User: The target is the small subunit of bacterial molybdopterin converting factor, a sulfur carrier in molybdenum cofactor synthesis. The binder is a nanobody, numbered sequentially along its chain.

Target: MIQISFFLYNVLADAVGARQIHKTVPEGTPLLEAIQKLASEYPGAFQTLLLPNGDLSNYLKVFVNGRLVGQPDSRKILRDGDAIMLFPAVSGG

Starting nanobody: QVQLVESGGGLVQAGGSLRLSCAASGSISSNPVMGWYRQAPGKQRELVAAIDSRGDAVYADSVKGRFTISRDNAKNTVYLQMNSLKPGDTAVYYCNLFQMLGGRAYQYWGQGTQVTVSS

In silico complex, binder last:
Amino acid sequence: MIQISFFLYNVLADAVGARQIHKTVPEGTPLLEAIQKLASEYPGAFQTLLLPNGDLSNYLKVFVNGRLVGQPDSRKILRDGDAIMLFPAVSGG
Amino acid sequence: QVQLVESGGGLVQAGGSLRLSCAASGSISSNPVMGWYRQAPGKQRELVAAIDSRGDAVYADSVKGRFTISRDNAKNTVYLQMNSLKPGDTAVYYCNLFQMLGGRAYQYWGQGTQVTVSS
Repeated sequence: MIQISFFLYNVLADAVGARQIHKTVPEGTPLLEAIQKLASEYPGAFQTLLLPNGDLSNYLKVFVNGRLVGQPDSRKILRDGDAIMLFPAVSGG
Repeated sequence: QVQLVESGGGLVQAGGSLRLSCAASGSISSNPVMGWYRQAPGKQRELVAAIDSRGDAVYADSVKGRFTISRDNAKNTVYLQMNSLKPGDTAVYYCNLFQMLGGRAYQYWGQGTQVTVSS
């Protein structure tokens, strides 16, 4: 088991009722699966932020340990102590 | 220890522009996320824009196309160019730095700078 932290922003934090959530997940858990598990606990909060197939929508931006991640990086394996920022947002440019 | 110093706030008429600056000093990692939050009276603080160390930026939908975040890595400084300002943009704007040090997440806040947009 590893410990990870979610940092929630704006309308997502409002809908969940928290700005930070600590989770314990199995070793080998992919980033996307951890986000999907969190979303299943707060399904109204993640409306439009995940696609019907469970992938990240363009309206949910994710930073892991200070780096913005894209859809291919959503399969990366989490490590103990990982910090995950979830920001309902659009990309610049 | 990190210190954040904001500048550039003020009073401006609707449709006008302002540029905010935030200089960071102290123990800063190679991968900080720097950003701007705002808080209007009676409202919760909201993240407006954030930028990672590679220059990849994200924006709240309410400011997309009007605000641009940028950074100067050599100076550990982040900027917020605010164009087409509206009275609804009136708030105290806070600089924020998020980083990992020694496997732990830390956040740091500036003192805030007032932006007032008059109709």

Where is the site?

Expert: Every structure and outcome here is computed, with no binding measurements involved. The nanobody covers a hydrophobic strand surface made of target F7, Y9, F63, M85 and F87. CDR2 also reaches the loop holding target R67 and L68, and the tail around target V90 and G92.

User: What does A57Q/G103H/Q107E do to the nanobody?

Expert: A57 shares a backbone hydrogen bond with target G92, while G103 grazes target G81 and Q107 grazes target F7 and Y9. The mutant scores far below the start. E107 rests against target Y9, but Q57 loses the tail bond and H103 finds no lasting partner. Hydrogen bonds to target R19, R67 and L68 also disappear, suggesting a widely disturbed fit.

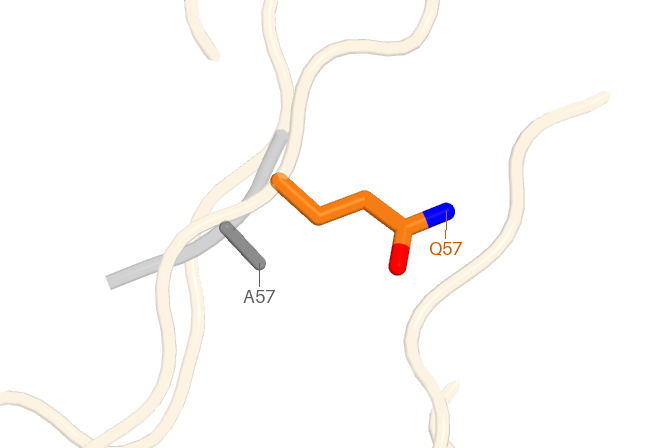
A57Q is shown with the old side chain gray and the new one orange; target residues, blue in close-ups, are too distant to be drawn here. Throughout, dashed lines are the polar contacts of just the one model drawn; the description keeps to bonds found in a majority of the models.

User: What about D52Y/Y59R?

Expert: In CDR2, D52 touches target F63 and hydrogen-bonds to the target L68 backbone; Y59 pairs backbones with target V90. The calculation strongly disfavors the pair. The nanobody docks differently, with Y52 still at target F63 but R59 away from the tail. Accommodating the bulky tyrosine may drive the shift.

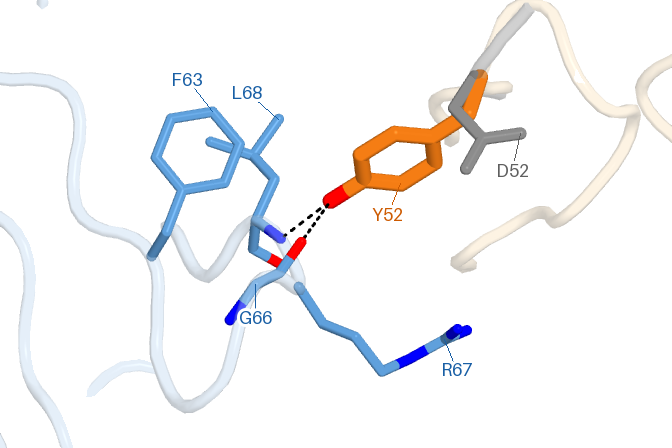
D52Y appears with target F63, G66, R67 and L68, the old binder overlaid on the mutant's pose.

User: And D52Y/R54F/F98Y?

Expert: Like D52, R54 bonds to the target L68 backbone, and it lies against target R67. F98 in CDR3 covers target F7, A83 and M85. The result is a large predicted loss. No reliable docking emerges, so contacts cannot identify the cause.

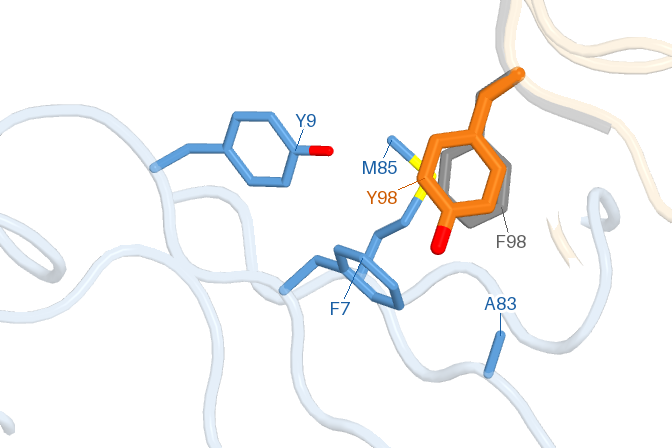
F98Y is overlaid on the earlier pose beside target F7, Y9, A83 and M85.

User: How does D52Q/G103A/A105Y fare?

Expert: D52 holds the target L68 backbone, while in CDR3, G103 brushes target G81 and A105 meets target F7. This scores far below the start. Its placement is uncertain, though replacing D52 is a suspect shared with the previous two mutants.

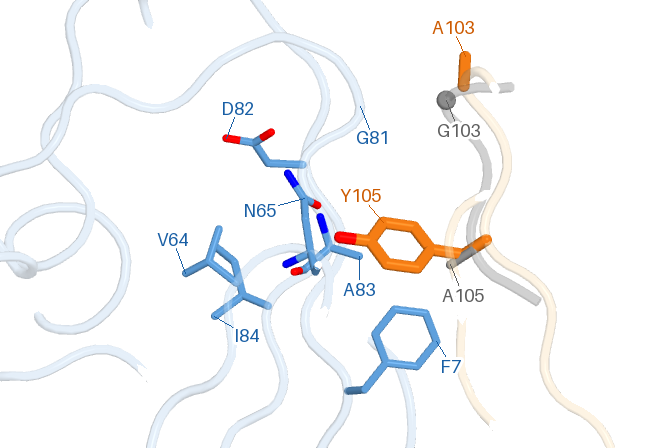
A105Y and G103A are overlaid on the earlier pose near target F7, N65, G81 and A83.

User: What happens with N31G/V58A/Y59E?

Expert: N31 in CDR1 hydrogen-bonds to target R67. V58 contacts target K61, F63, L68, F87 and A89, and Y59 lies along the tail. This is a predicted gain and becomes the running best. G31 gives up the hydrogen bond, A58 retains target K61, F63 and F87, and E59 keeps the backbone bond to target V90. Binder A50 now reaches target F63, and binder A60 target F87. The smaller alanine may let CDR2 settle closer, although no substitution is isolated.

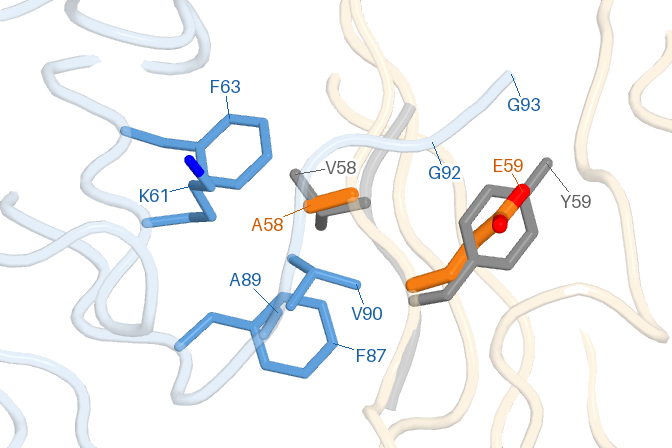
V58A and Y59E are shown with target K61, F63, F87, V90 and G92.

User: What does P32N/D52Q/F98H do on that background?

Expert: P32 skims target G66, D52 sits against target F63, and F98 covers the patch around target M85. The mutant is predicted to be strongly deleterious, and has no dependable pose. Lengthening residue 52 or making residue 98 more polar could each be responsible.

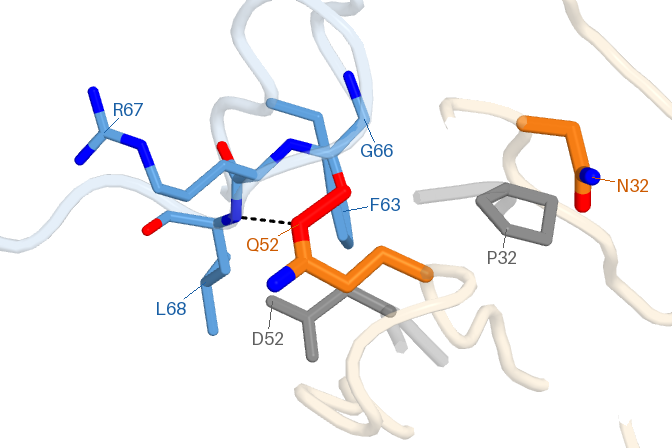
D52Q and P32N appear with target F63, G66, R67 and L68.

User: And R54T/A57Y/M100Y?

Expert: R54 and A57 bond to the backbones of target L68 and G92, and M100 in CDR3 touches target N65 and A83. The mutant scores below the running best. Y57 and Y100 form hydrogen bonds to target G93 and G81, but both original bonds go, as does binder A60's contact with target F87. The new contacts apparently fail to repay the altered CDR2 fit.

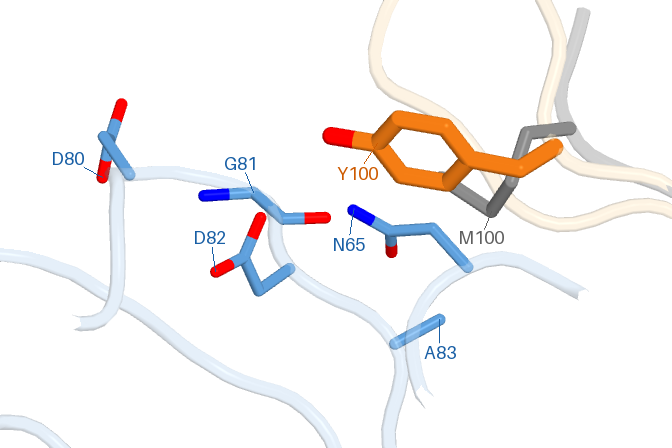
M100Y is shown beside target N65, G81, D82 and A83.

User: What about D52N/A57Q?

Expert: D52 bonds to the target backbone at L68, and A57 does so at target G92. The pair is disfavored by the calculation. N52 bonds to target G66 instead, Q57 to target K61, and binder V33 and A50 leave target F63. Asparagine's side chain can donate hydrogen bonds, unlike a charged aspartate, so even this similar shape may redirect the loop.

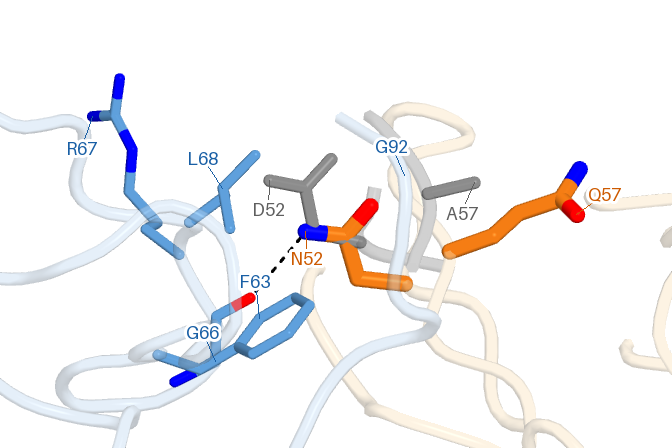
D52N and A57Q appear with target F63, G66, L68 and G92.

User: How does R54E/A58V compare?

Expert: R54 places a positive charge near target R67, and A58 sits against target K61, F63 and F87. A predicted loss follows, despite removal of the like-charge pairing. E54 still touches target R67 and V58 reaches target L68, but both backbone bonds to the tail vanish and binder A50 leaves target F63. This fits the idea that valine props CDR2 away, though E54 may contribute.

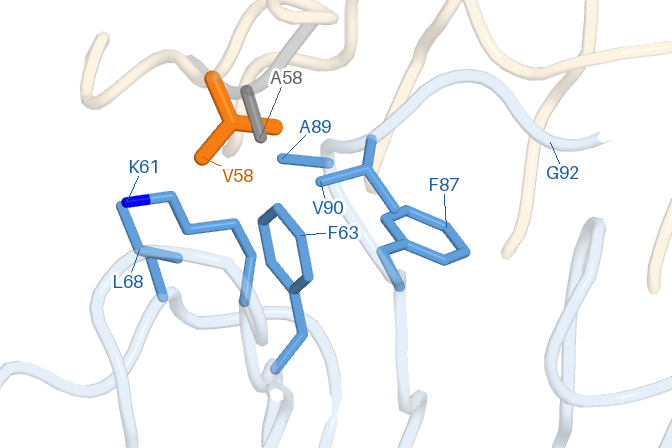
A58V is shown among target K61, F63, L68 and F87.

User: What of A50V/R54K/F98Y?

Expert: A50 in CDR2 lies against target F63 and F87, R54 against target R67, and F98 against target F7, A83 and M85. The mutant scores far below the running best. It cannot be placed reliably, so crowding at position 50 is only a possibility.

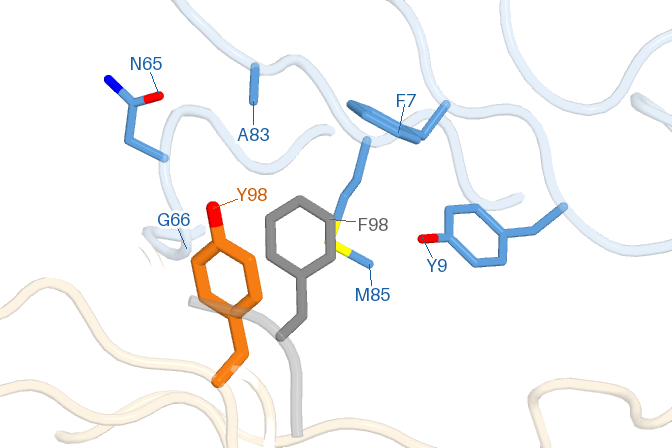
F98Y appears with target F7, Y9, A83 and M85.

User: And A57N/F98K/Q107V?

Expert: A57 holds target G92, F98 covers target F7 and M85, and Q107 lightly meets target F7 and Y9. The calculation strongly disfavors this mutant and yields no trustworthy pose. Lysine plausibly suits the hydrophobic patch poorly, since burying a charge is costly.

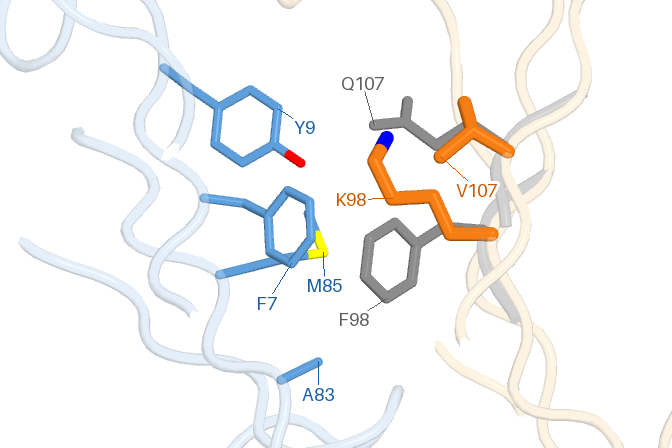
F98K and Q107V are overlaid on the earlier pose near target F7, Y9, A83 and M85.

User: What does G31A/A50T/A105V do?

Expert: G31 grazes target N65 and G66, A50 meets target F63 and F87, and A105 touches target F7. The predicted loss is large. The nanobody reorients, with T50 hydrogen-bonding to target Y9 and V105 moving to target K61, F63 and L68. A branched residue at 50 may not fit the original arrangement.

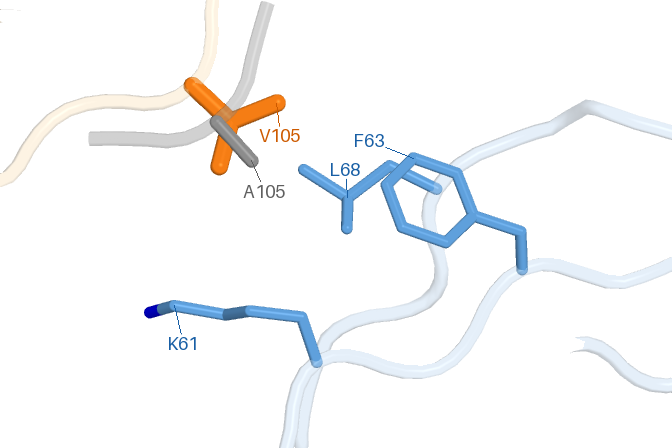
A105V appears with target K61, F63 and L68, the old binder overlaid on the mutant's pose.

User: How about V33I/A50I?

Expert: V33 in CDR1 contacts target F63, G66 and M85, and A50 shares target F63. The pair is predicted to be strongly deleterious, with no convincing docking. Both substitutions add bulk over the same ring, which suggests there is little spare room.

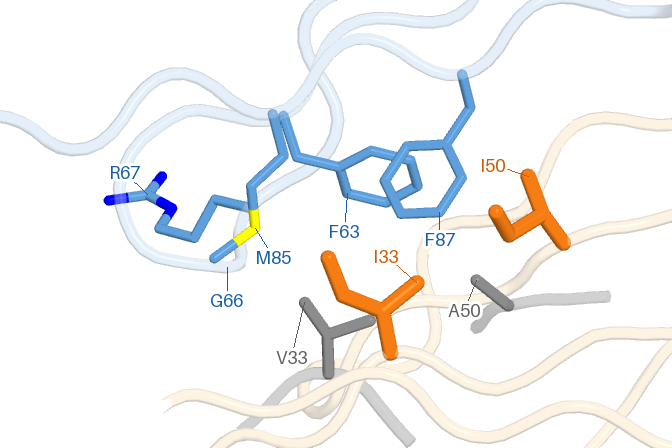
V33I and A50I are shown with target F63, G66, M85 and F87.

User: And L101R/A105V?

Expert: Both lie in CDR3, where L101 has no stable target contact and A105 touches target F7. The mutant scores above the running best and replaces it. R101 also lacks a steady partner, V105 stays on target F7, and binder F98 loses target A83. Valine may cover the ring better, or arginine may suit an exposed position; the contacts do not settle it.

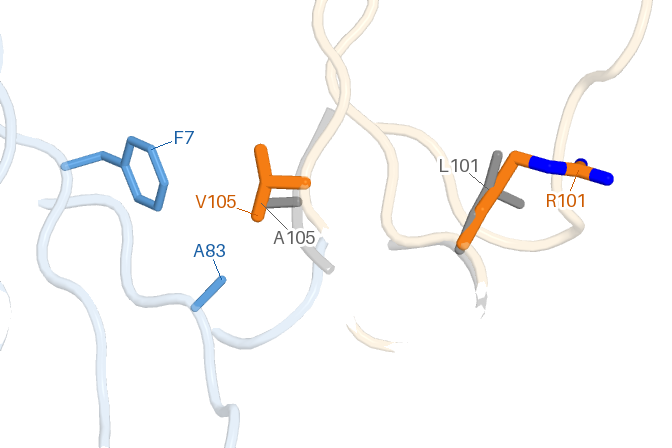
A105V and L101R appear with target F7 and A83.

User: What happens with S30K/P32N/F98W?

Expert: S30 and P32 in CDR1 make no persistent contact, and F98 now touches target F7 and M85. The combination is predicted to be beneficial and is carried forward. K30 stays free and N32 just brushes target G66, while W98 keeps both contacts and adds target N65, G66 and A83. The broad indole ring is the likeliest contributor, though it is not tested alone.

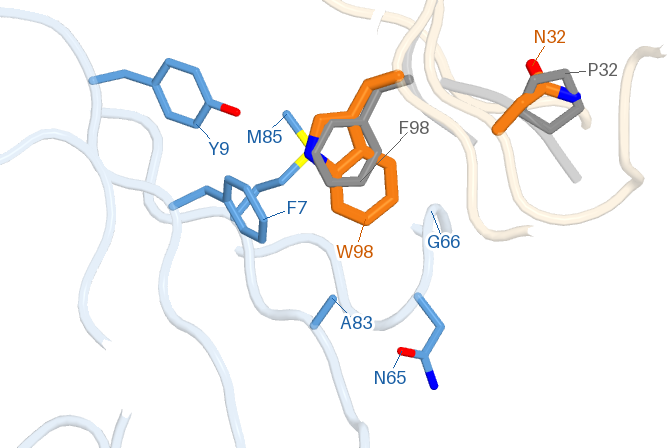
F98W and P32N are shown with target F7, N65, G66, A83 and M85.

User: What about D56T/E59D?

Expert: In CDR2, D56 leans on target L68, while E59 bonds to target V90 and touches target G92. This scores below the running best. T56 keeps its contact and D59 its backbone bond, but D59 loses target G92 and binder A58 loses target F63. The shorter side chain at 59 may support the tail less well.

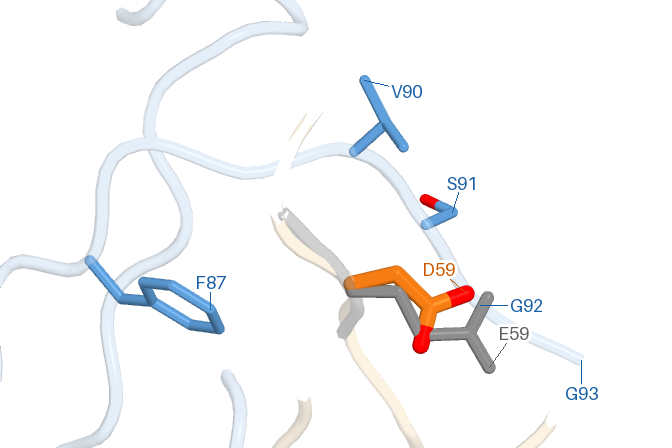
E59D appears beside target F87, V90, S91 and G92.

User: How does D56Y/M100G fare?

Expert: D56 touches target L68, and M100 covers target N65 and A83. This brings a large predicted loss, with the pose unresolved. Glycine removes side-chain packing and may loosen CDR3, but the tyrosine could also be at fault.

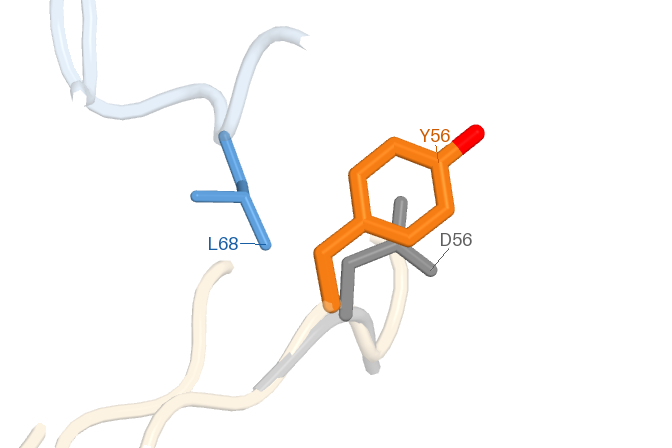
D56Y is overlaid on the earlier pose beside target L68.

User: And N32T/V33Y/A57Y?

Expert: N32 skims target G66, V33 fits against target F63, G66 and M85, and A57 holds target G92. The mutant is strongly disfavored by the calculation. No reliable complex emerges; tyrosine may overfill the space that valine occupies.

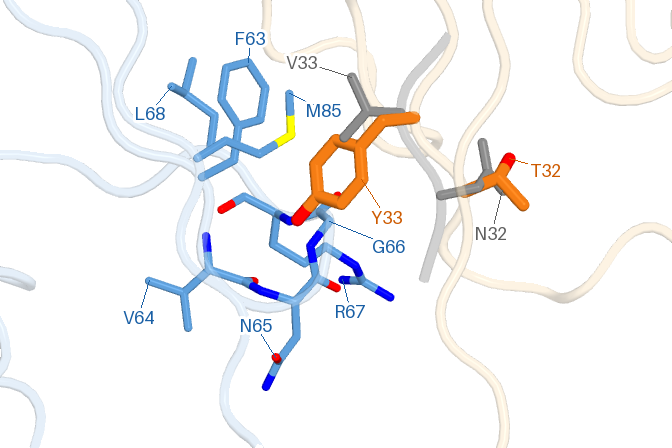
V33Y and N32T are overlaid on the earlier pose near target F63, G66 and M85.

User: What does R54K/D56N do?

Expert: R54 lies against target R67 and bonds to the backbone of target L68, a residue D56 also touches. The pair is predicted to be about neutral, so the running best stays. K54 remains near target R67 without the hydrogen bond, and N56 keeps its contact. That bond and the charge at 56 therefore seem dispensable, at least together.

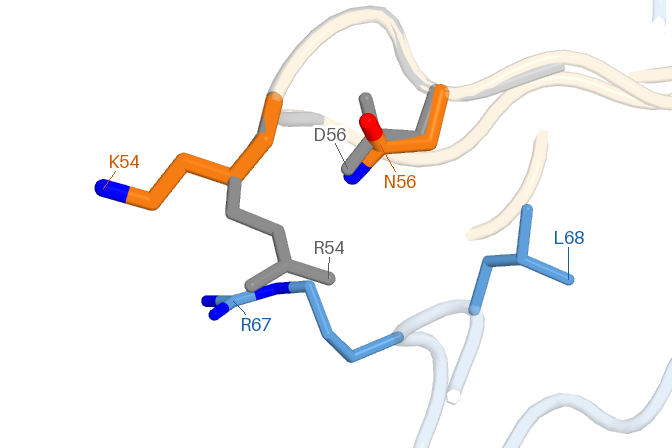
R54K and D56N are shown with target R67 and L68.

User: Which design is best overall?

Expert: It carries S30K/N31G/P32N/V58A/Y59E/F98W/L101R/A105V, scores far above the start, and has a confidently predicted interface.

Its sequence: QVQLVESGGGLVQAGGSLRLSCAASGSISKGNVMGWYRQAPGKQRELVAAIDSRGDAAEADSVKGRFTISRDNAKNTVYLQMNSLKPGDTAVYYCNLWQMRGGRVYQYWGQGTQVTVSS

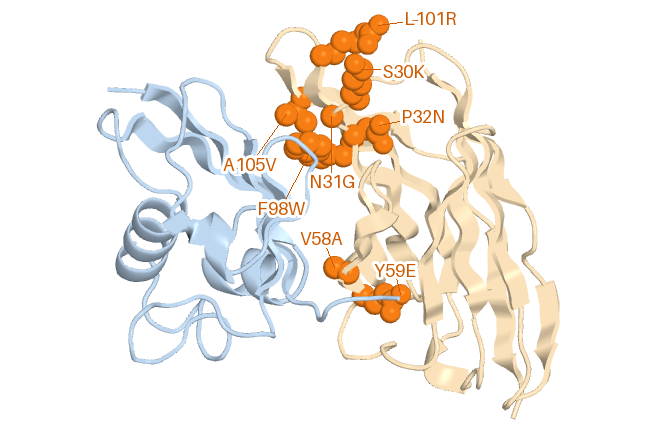
The whole final complex shows the target in pale blue and the binder in pale orange, with side chains that differ from the start as orange spheres.

User: What does this target want from a binder?

Expert: The predictions favor compact side chains over target F63 and F87: valine at binder position 33 and alanine at 50 and 58. Framework Y37 and L47, never varied, cover target Y9. Around target F7, A83 and M85, larger hydrophobic residues are favored, namely binder W98, M100 and V105.

At the edges, the favored design grips the target's backbone, with D52 bonding to target L68, and A57 and E59 to target G92 and V90. Binder positions 54 and 56 tolerate lysine and asparagine.

The predictions argue against enlarging binder 33, 50 or 57, replacing D52, or putting tyrosine, histidine or lysine at 98. Every mutant combines substitutions, so these preferences are inferences. In general, they favor adding contact only where the close central fit and the backbone bonds to the tail survive.